# Nanobody substitutions against a Lokiarchaeota SCP2 domain-containing protein

The target is an SCP2 domain-containing protein from Candidatus Lokiarchaeota archaeon.

Target sequence: MVDMKLASEVKGLRDKGFGDDPKLVLKIFELMKQASAEIDDLQEELEDIDEFVGQMVVEDKDFKWWVKIGDGTFDYGEGESSDPSFTMSGNWETMGGLMSGEMIN

Starting nanobody, numbered sequentially: EVQLVESGGGLVQPGGSLRLSCTASGMISESDPMGWYRQAPGNQRELAATIFIGGVTVYADSVKGRFTISRDKNTVYLQMNSLKPEDTAVYYCHLSVRDEYGYVTNYWGQGTQVTVSS

The two are predicted to dock like this:
Amino acid sequence: MVDMKLASEVKGLRDKGFGDDPKLVLKIFELMKQASAEIDDLQEELEDIDEFVGQMVVEDKDFKWWVKIGDGTFDYGEGESSDPSFTMSGNWETMGGLMSGEMIN
Amino acid sequence: EVQLVESGGGLVQPGGSLRLSCTASGMISESDPMGWYRQAPGNQRELAATIFIGGVTVYADSVKGRFTISRDKNTVYLQMNSLKPEDTAVYYCHLSVRDEYGYVTNYWGQGTQVTVSS
Repeated sequence: MVDMKLASEVKGLRDKGFGDDPKLVLKIFELMKQASAEIDDLQEELEDIDEFVGQMVVEDKDFKWWVKIGDGTFDYGEGESSDPSFTMSGNWETMGGLMSGEMIN
Repeated sequence: EVQLVESGGGLVQPGGSLRLSCTASGMISESDPMGWYRQAPGNQRELAATIFIGGVTVYADSVKGRFTISRDKNTVYLQMNSLKPEDTAVYYCHLSVRDEYGYVTNYWGQGTQVTVSS
């Protein structure tokens, strides 16, 4: 079930950004995980995609996270993945801006 | 109409280096991401590297540490070092343009061959 308090928080983060706290991006990925589990069309699309892992690195903060998409799953976590398919890196000012402006839909 | 002109491919020995460049013409913004995809025979086209505004980069894990993407206005470069035979592919310049309504259009170059062989 999608947490509507979380959905409201993510909308606020999209509108105002994440400030100096990169951990707030994890709320976006938690919302995507909840939505992927509840929406049948998204679940079907995830089953059709071979799994890949994206590693994200905020170079000027001590913060990393990963996302795993495919084989019927959407998952994420803080820290390093052991076997990423690709790595995205940059400073927080730019990474945070992309995350707030690059939300799906 | 946006056009992408690539250059810099060729034949190189393993361990060698090449530098690809691609210049976009037409109505683009420095905020529109540019990058490089590659396609080996029998494979699907895959991301090698992308650069976003502000110097945010994305690299495929297979090229991280060996390839460096950079951009100067409408021109994107890919410095490829420590080349391996598995890097052999056609490399395509890519540009993603987002309009005011949020629609994204992808533009591709014609491709430049990179061959790594002894």

All structures and outcomes here were computed, and nothing was measured in a laboratory.

## Round 1

The nanobody substitutions G54V, T57K and Y59L, all in CDR2, were predicted to be strongly deleterious. T57 and Y59 had made backbone hydrogen bonds with the target's strand residues S89 and T87, while G54 grazed its T94. The variant had no reliable pose, leaving the cause unresolved.

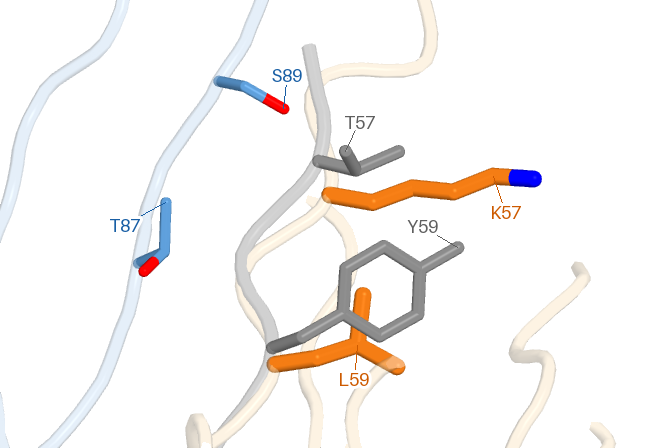
T57K and Y59L beside target T87 and S89, with old side chains gray, new ones orange and target residues blue. Each close-up shows one of several predicted models, with close polar atoms joined by dashes; the discussion ignores those that don't recur across predictions.

## Round 2

With I53V, V56S and V58A, computed binding went down sharply. V56 had nestled against the target's M88, T94, M95 and L98, and V58 against its F86 and M88. No dependable pose emerged, but smaller side chains plausibly left this largely hydrophobic surface poorly covered.

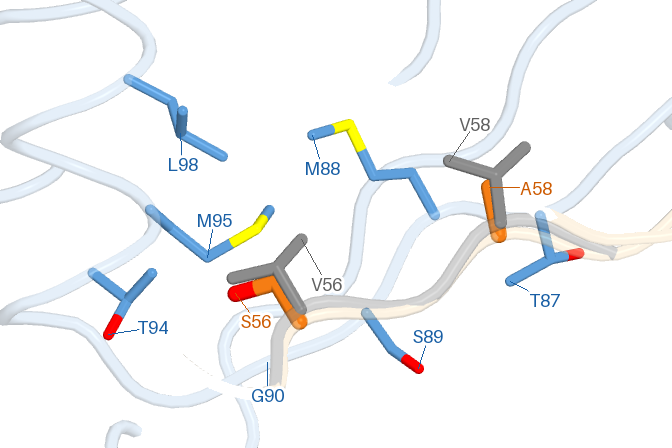
V56S and V58A, overlaid on the earlier pose, near target M88, T94, M95 and L98.

## Round 3

G54L, T57K and R98K came out far behind in the prediction, without a credible pose. R98, in CDR3, had only brushed the target's G101 and E102. The shared features with round 1, lysine at 57 and loss of a flexible glycine at 54, were both suspects.

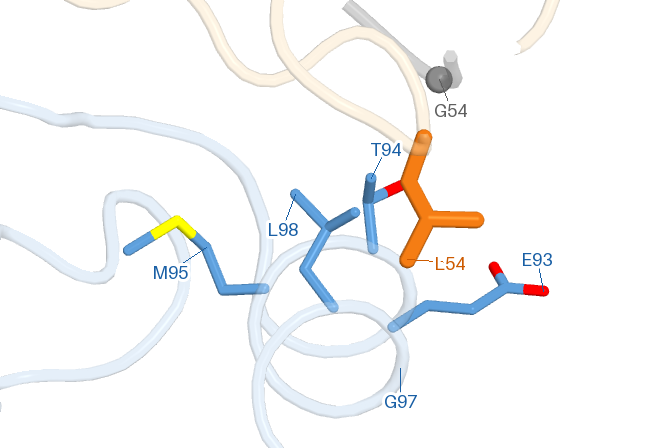
G54L, overlaid on the earlier pose, near target T94, M95 and L98.

## Round 4

The V58F and Y59T variant was predicted to bind much more weakly and could not be placed reliably. Valine suits a strand and had fitted against the target's F86 and M88. A phenyl ring may have been too large there, although Y59T could also have contributed.

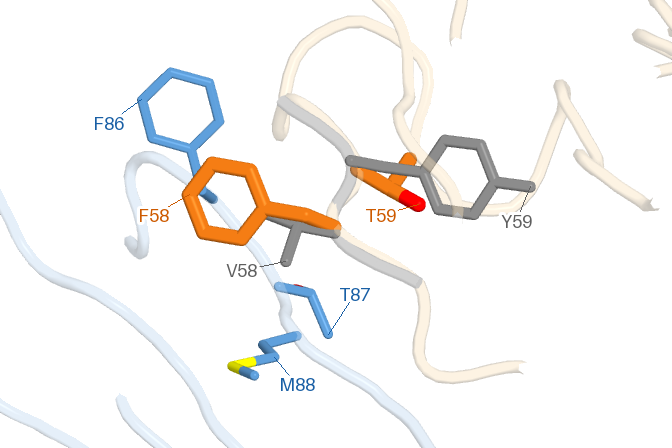
V58F and Y59T beside target F86, T87 and M88.

## Round 5

Y59F with N106D was predicted to be strongly beneficial, and became the best design so far. F59 lacked tyrosine's hydroxyl but kept the backbone hydrogen bond to the target's T87. Position 106, in CDR3, made no lasting contact before or after. These contacts did not explain the gain, and neither substitution could be credited alone.

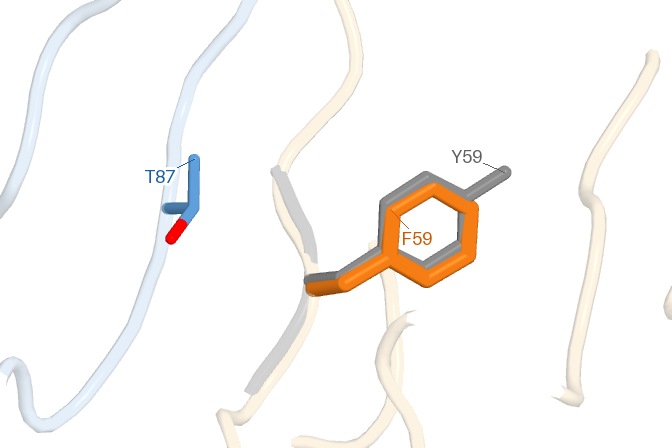
Y59F beside target T87.

## Round 6

Adding G55H, S96P and R98A sent computed binding far down, and no trustworthy pose remained. G55 had lightly touched the target's S89, while S96 and R98 skimmed the region around its N105. Replacing a glycine or introducing a proline can reshape a loop, which may have mattered more than those faint contacts.

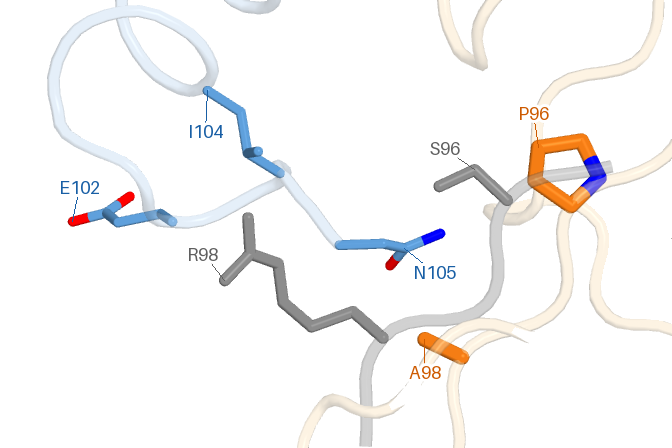
R98A and S96P near target E102, I104 and N105.

## Round 7

V56N, T57L and S96A were predicted to be highly deleterious, with no settled pose. Asparagine put a polar amide where valine had met the target's M88, M95 and L98, a probable mismatch. Leucine also replaced a strand-favoring threonine opposite the target's S89.

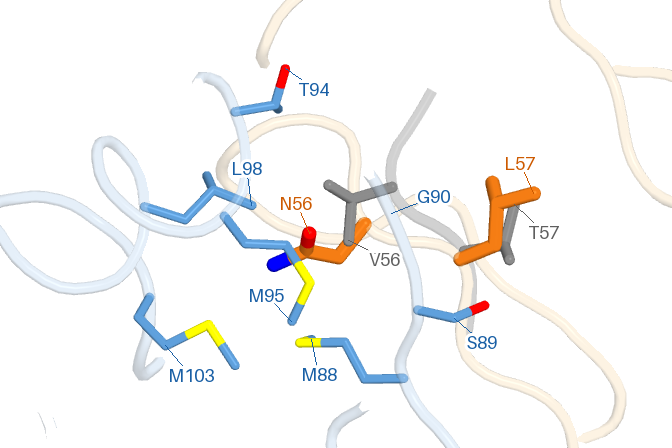
V56N and T57L, overlaid on the earlier pose, near target M88, S89, M95 and L98.

## Round 8

I53K with S96A was predicted to be roughly neutral and was not carried forward. Lysine grazed the target's T94 just as isoleucine had, and A96 lost serine's faint contact with the target's N105. Both positions appeared peripheral, which made S96A an unlikely main cause in round 7.

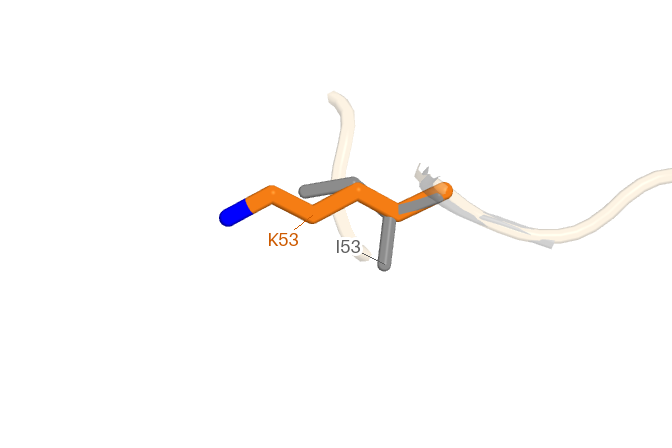
I53K, with no target residue close enough to be drawn.

## Round 9

The combination of I53S, V56N and F59Y came out far behind in the prediction. It restored the hydroxyl at 59 and again put a polar group against the target's methionine-rich patch. Either might have hurt, but there was no reliable pose to inspect.

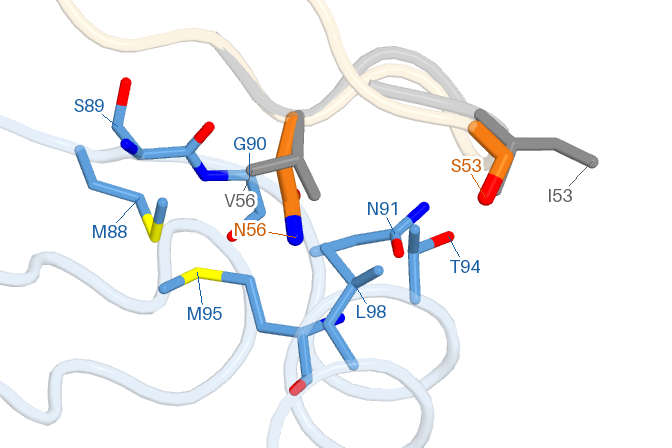
V56N and I53S, overlaid on the earlier pose, near target M88, T94, M95 and L98.

## Round 10

Computed binding fell steeply with F52V, T57F and V58T, and the placement became uncertain. F52 had rested on the target's M88 and L98, which valine might not reach. Threonine at 58 kept valine's shape but brought a hydroxyl to the target's nonpolar F86 and M88.

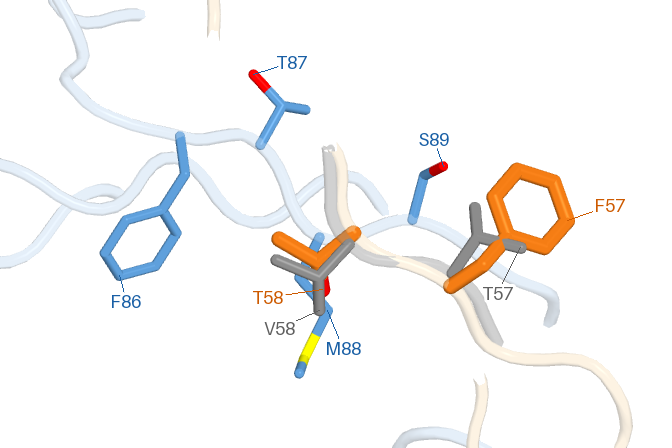
V58T and T57F, overlaid on the earlier pose, near target F86, T87, M88 and S89.

## Round 11

T57Y with F59T was predicted to bind more weakly. Both backbone hydrogen bonds survived. Y57 also leaned on the target's S89 and E59, hydrogen bonding to the latter, and the nanobody's D61 gained contact with target P84. However, F52 came away from the target's M88 and L98, suggesting that the new contacts did not repay the lost hydrophobic packing.

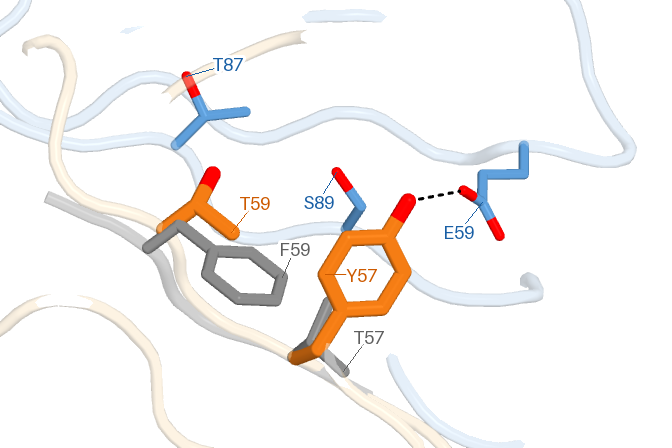
T57Y and F59T beside target E59, T87 and S89.

## Round 12

V56M with T57Y was predicted to be severely deleterious and gave no convincing pose. Since Y57 had been compatible with a pose in round 11, suspicion fell on M56. Methionine is hydrophobic but long and flexible, and may have fitted the target's M88, M95 and L98 less well than valine.

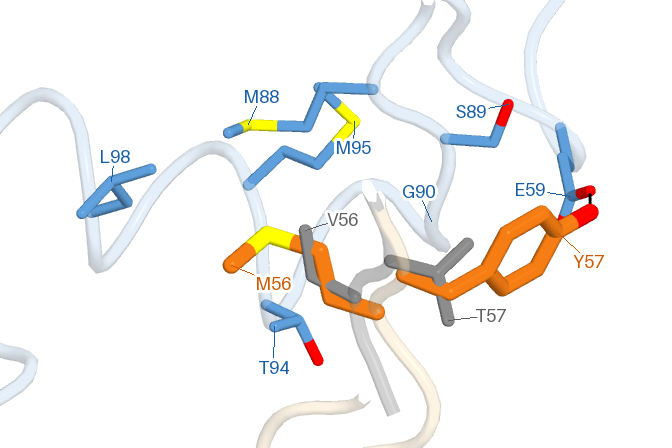
V56M and T57Y near target E59, M88, S89, M95 and L98.

## Round 13

G54S and V58P came out far behind in the prediction, with the pose unresolved. Proline lacks a backbone amide hydrogen and could have distorted the segment between T57 and F59, which paired with the target's strand. Serine may also have constrained the loop beside the target's T94.

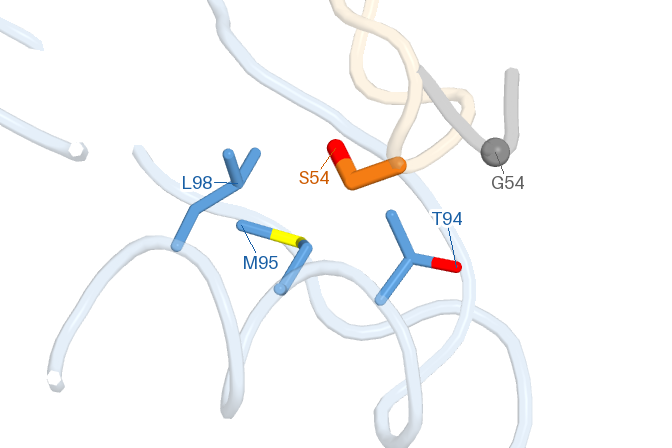
G54S, overlaid on the earlier pose, near target T94, M95 and L98.

## Round 14

With S31I, I53K and Y101G, computed binding went up, making this the best design so far. Positions 31 in CDR1 and 101 in CDR3 had no persistent target contact in either form, and K53 still only brushed the target's T94. In this design, G54 made a backbone hydrogen bond to that threonine and V56 also reached the target's G90. An indirect adjustment of CDR2 was plausible, though no single substitution could be credited.

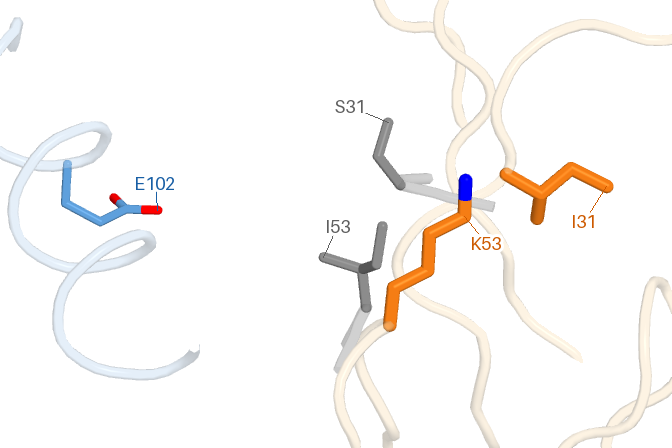
I53K and S31I, with target E102.

## Round 15

F52H, K53R and V56F were predicted to weaken binding greatly, and left no dependable pose. Histidine offered a more polar ring to the target's M88 and L98. Phenylalanine may have overfilled the space valine had occupied between the target's strand and helix.

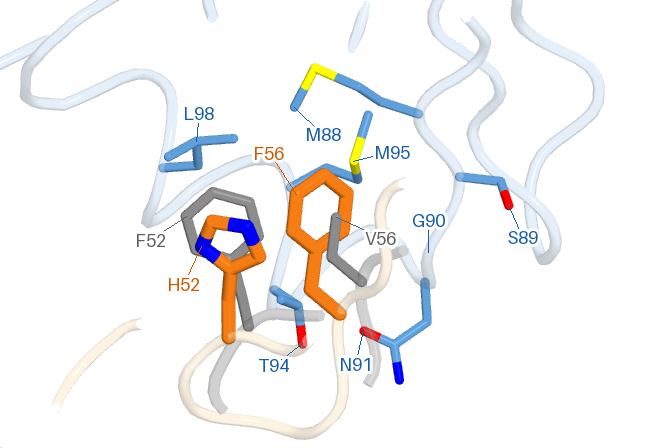
V56F and F52H near target M88, G90, T94, M95 and L98.

## Round 16

The K53I, F59Y and S96A variant was predicted to bind far more weakly. Y59 retained the backbone bond to the target's T87 and I53 still grazed its T94, but G54 lost its hydrogen bond to that residue. Because exchanges at 53 and 96 had mattered little together in round 8, the restored hydroxyl was a suspect, although the background differed.

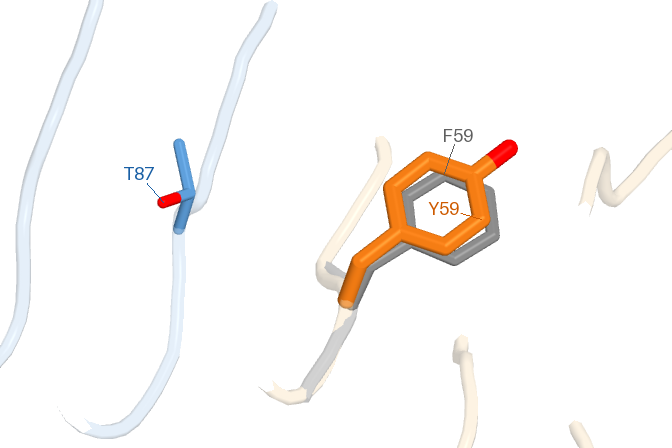
F59Y beside target T87.

## Round 17

F52A, V56I and F59W were predicted to be strongly deleterious. A52 made no lasting contact, and I56 kept the target's M88, T94 and M95 but lost its G90 and L98. W59 held the backbone bond and added packing on target T87 and S89. In the framework, D61 gained target P84 while K64 lost target T87. The thinner hydrophobic coverage probably outweighed the additions.

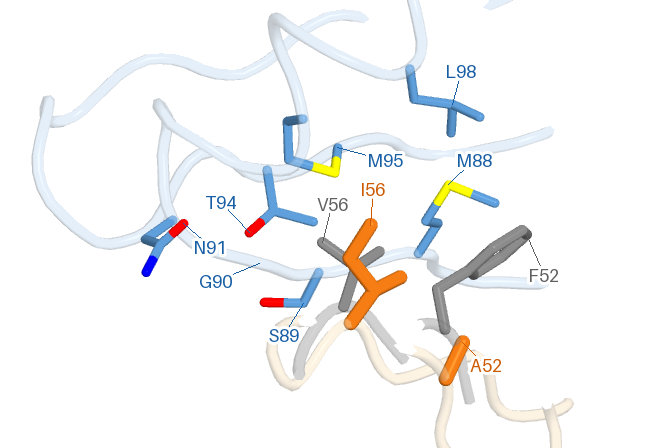
V56I and F52A near target M88, T94, M95 and L98.

## What the predictions favor

The best design overall came from round 14 and carried S31I, I53K, Y59F, Y101G and N106D. It came out far ahead of the start in the prediction, with a moderately confident interface.

Final sequence: EVQLVESGGGLVQPGGSLRLSCTASGMISEIDPMGWYRQAPGNQRELAATIFKGGVTVFADSVKGRFTISRDKNTVYLQMNSLKPEDTAVYYCHLSVRDEGGYVTDYWGQGTQVTVSS

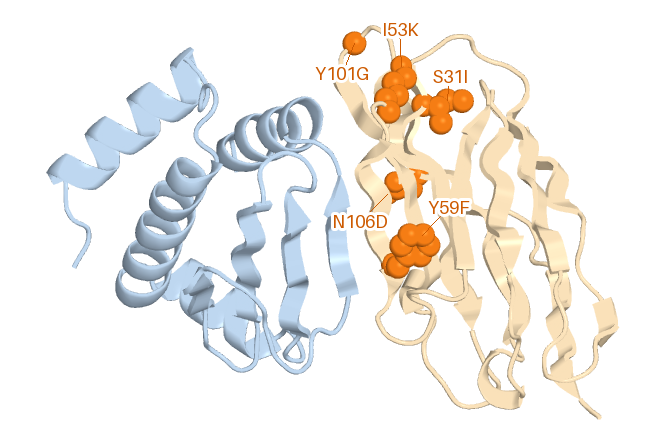
The final complex, with the target pale blue, the nanobody pale orange and side chains that differ from the start as orange spheres.

The predictions favor a binder that pairs with the target's strand and covers the hydrophobic patch beside it. The nanobody's T57, F59 and D61 made backbone hydrogen bonds to target S89, T87 and S85, with K64 resting against target T87. Strand-friendly threonine at 57 and phenylalanine at 59 are the preferred choices, though neither was tested alone.

The patch formed by the target's F86, M88, M95 and L98 appears to want a nonpolar aromatic ring at nanobody position 52 and compact valines at 56 and 58. Glycine at 54 may help the loop reach the target's T94, while position 53 accepted lysine.

The predictions argue against shrinking F52, changing the size or polarity of either valine, replacing the CDR2 glycines or putting proline in the paired strand. Because substitutions always came in groups, these remain inferences about individual positions.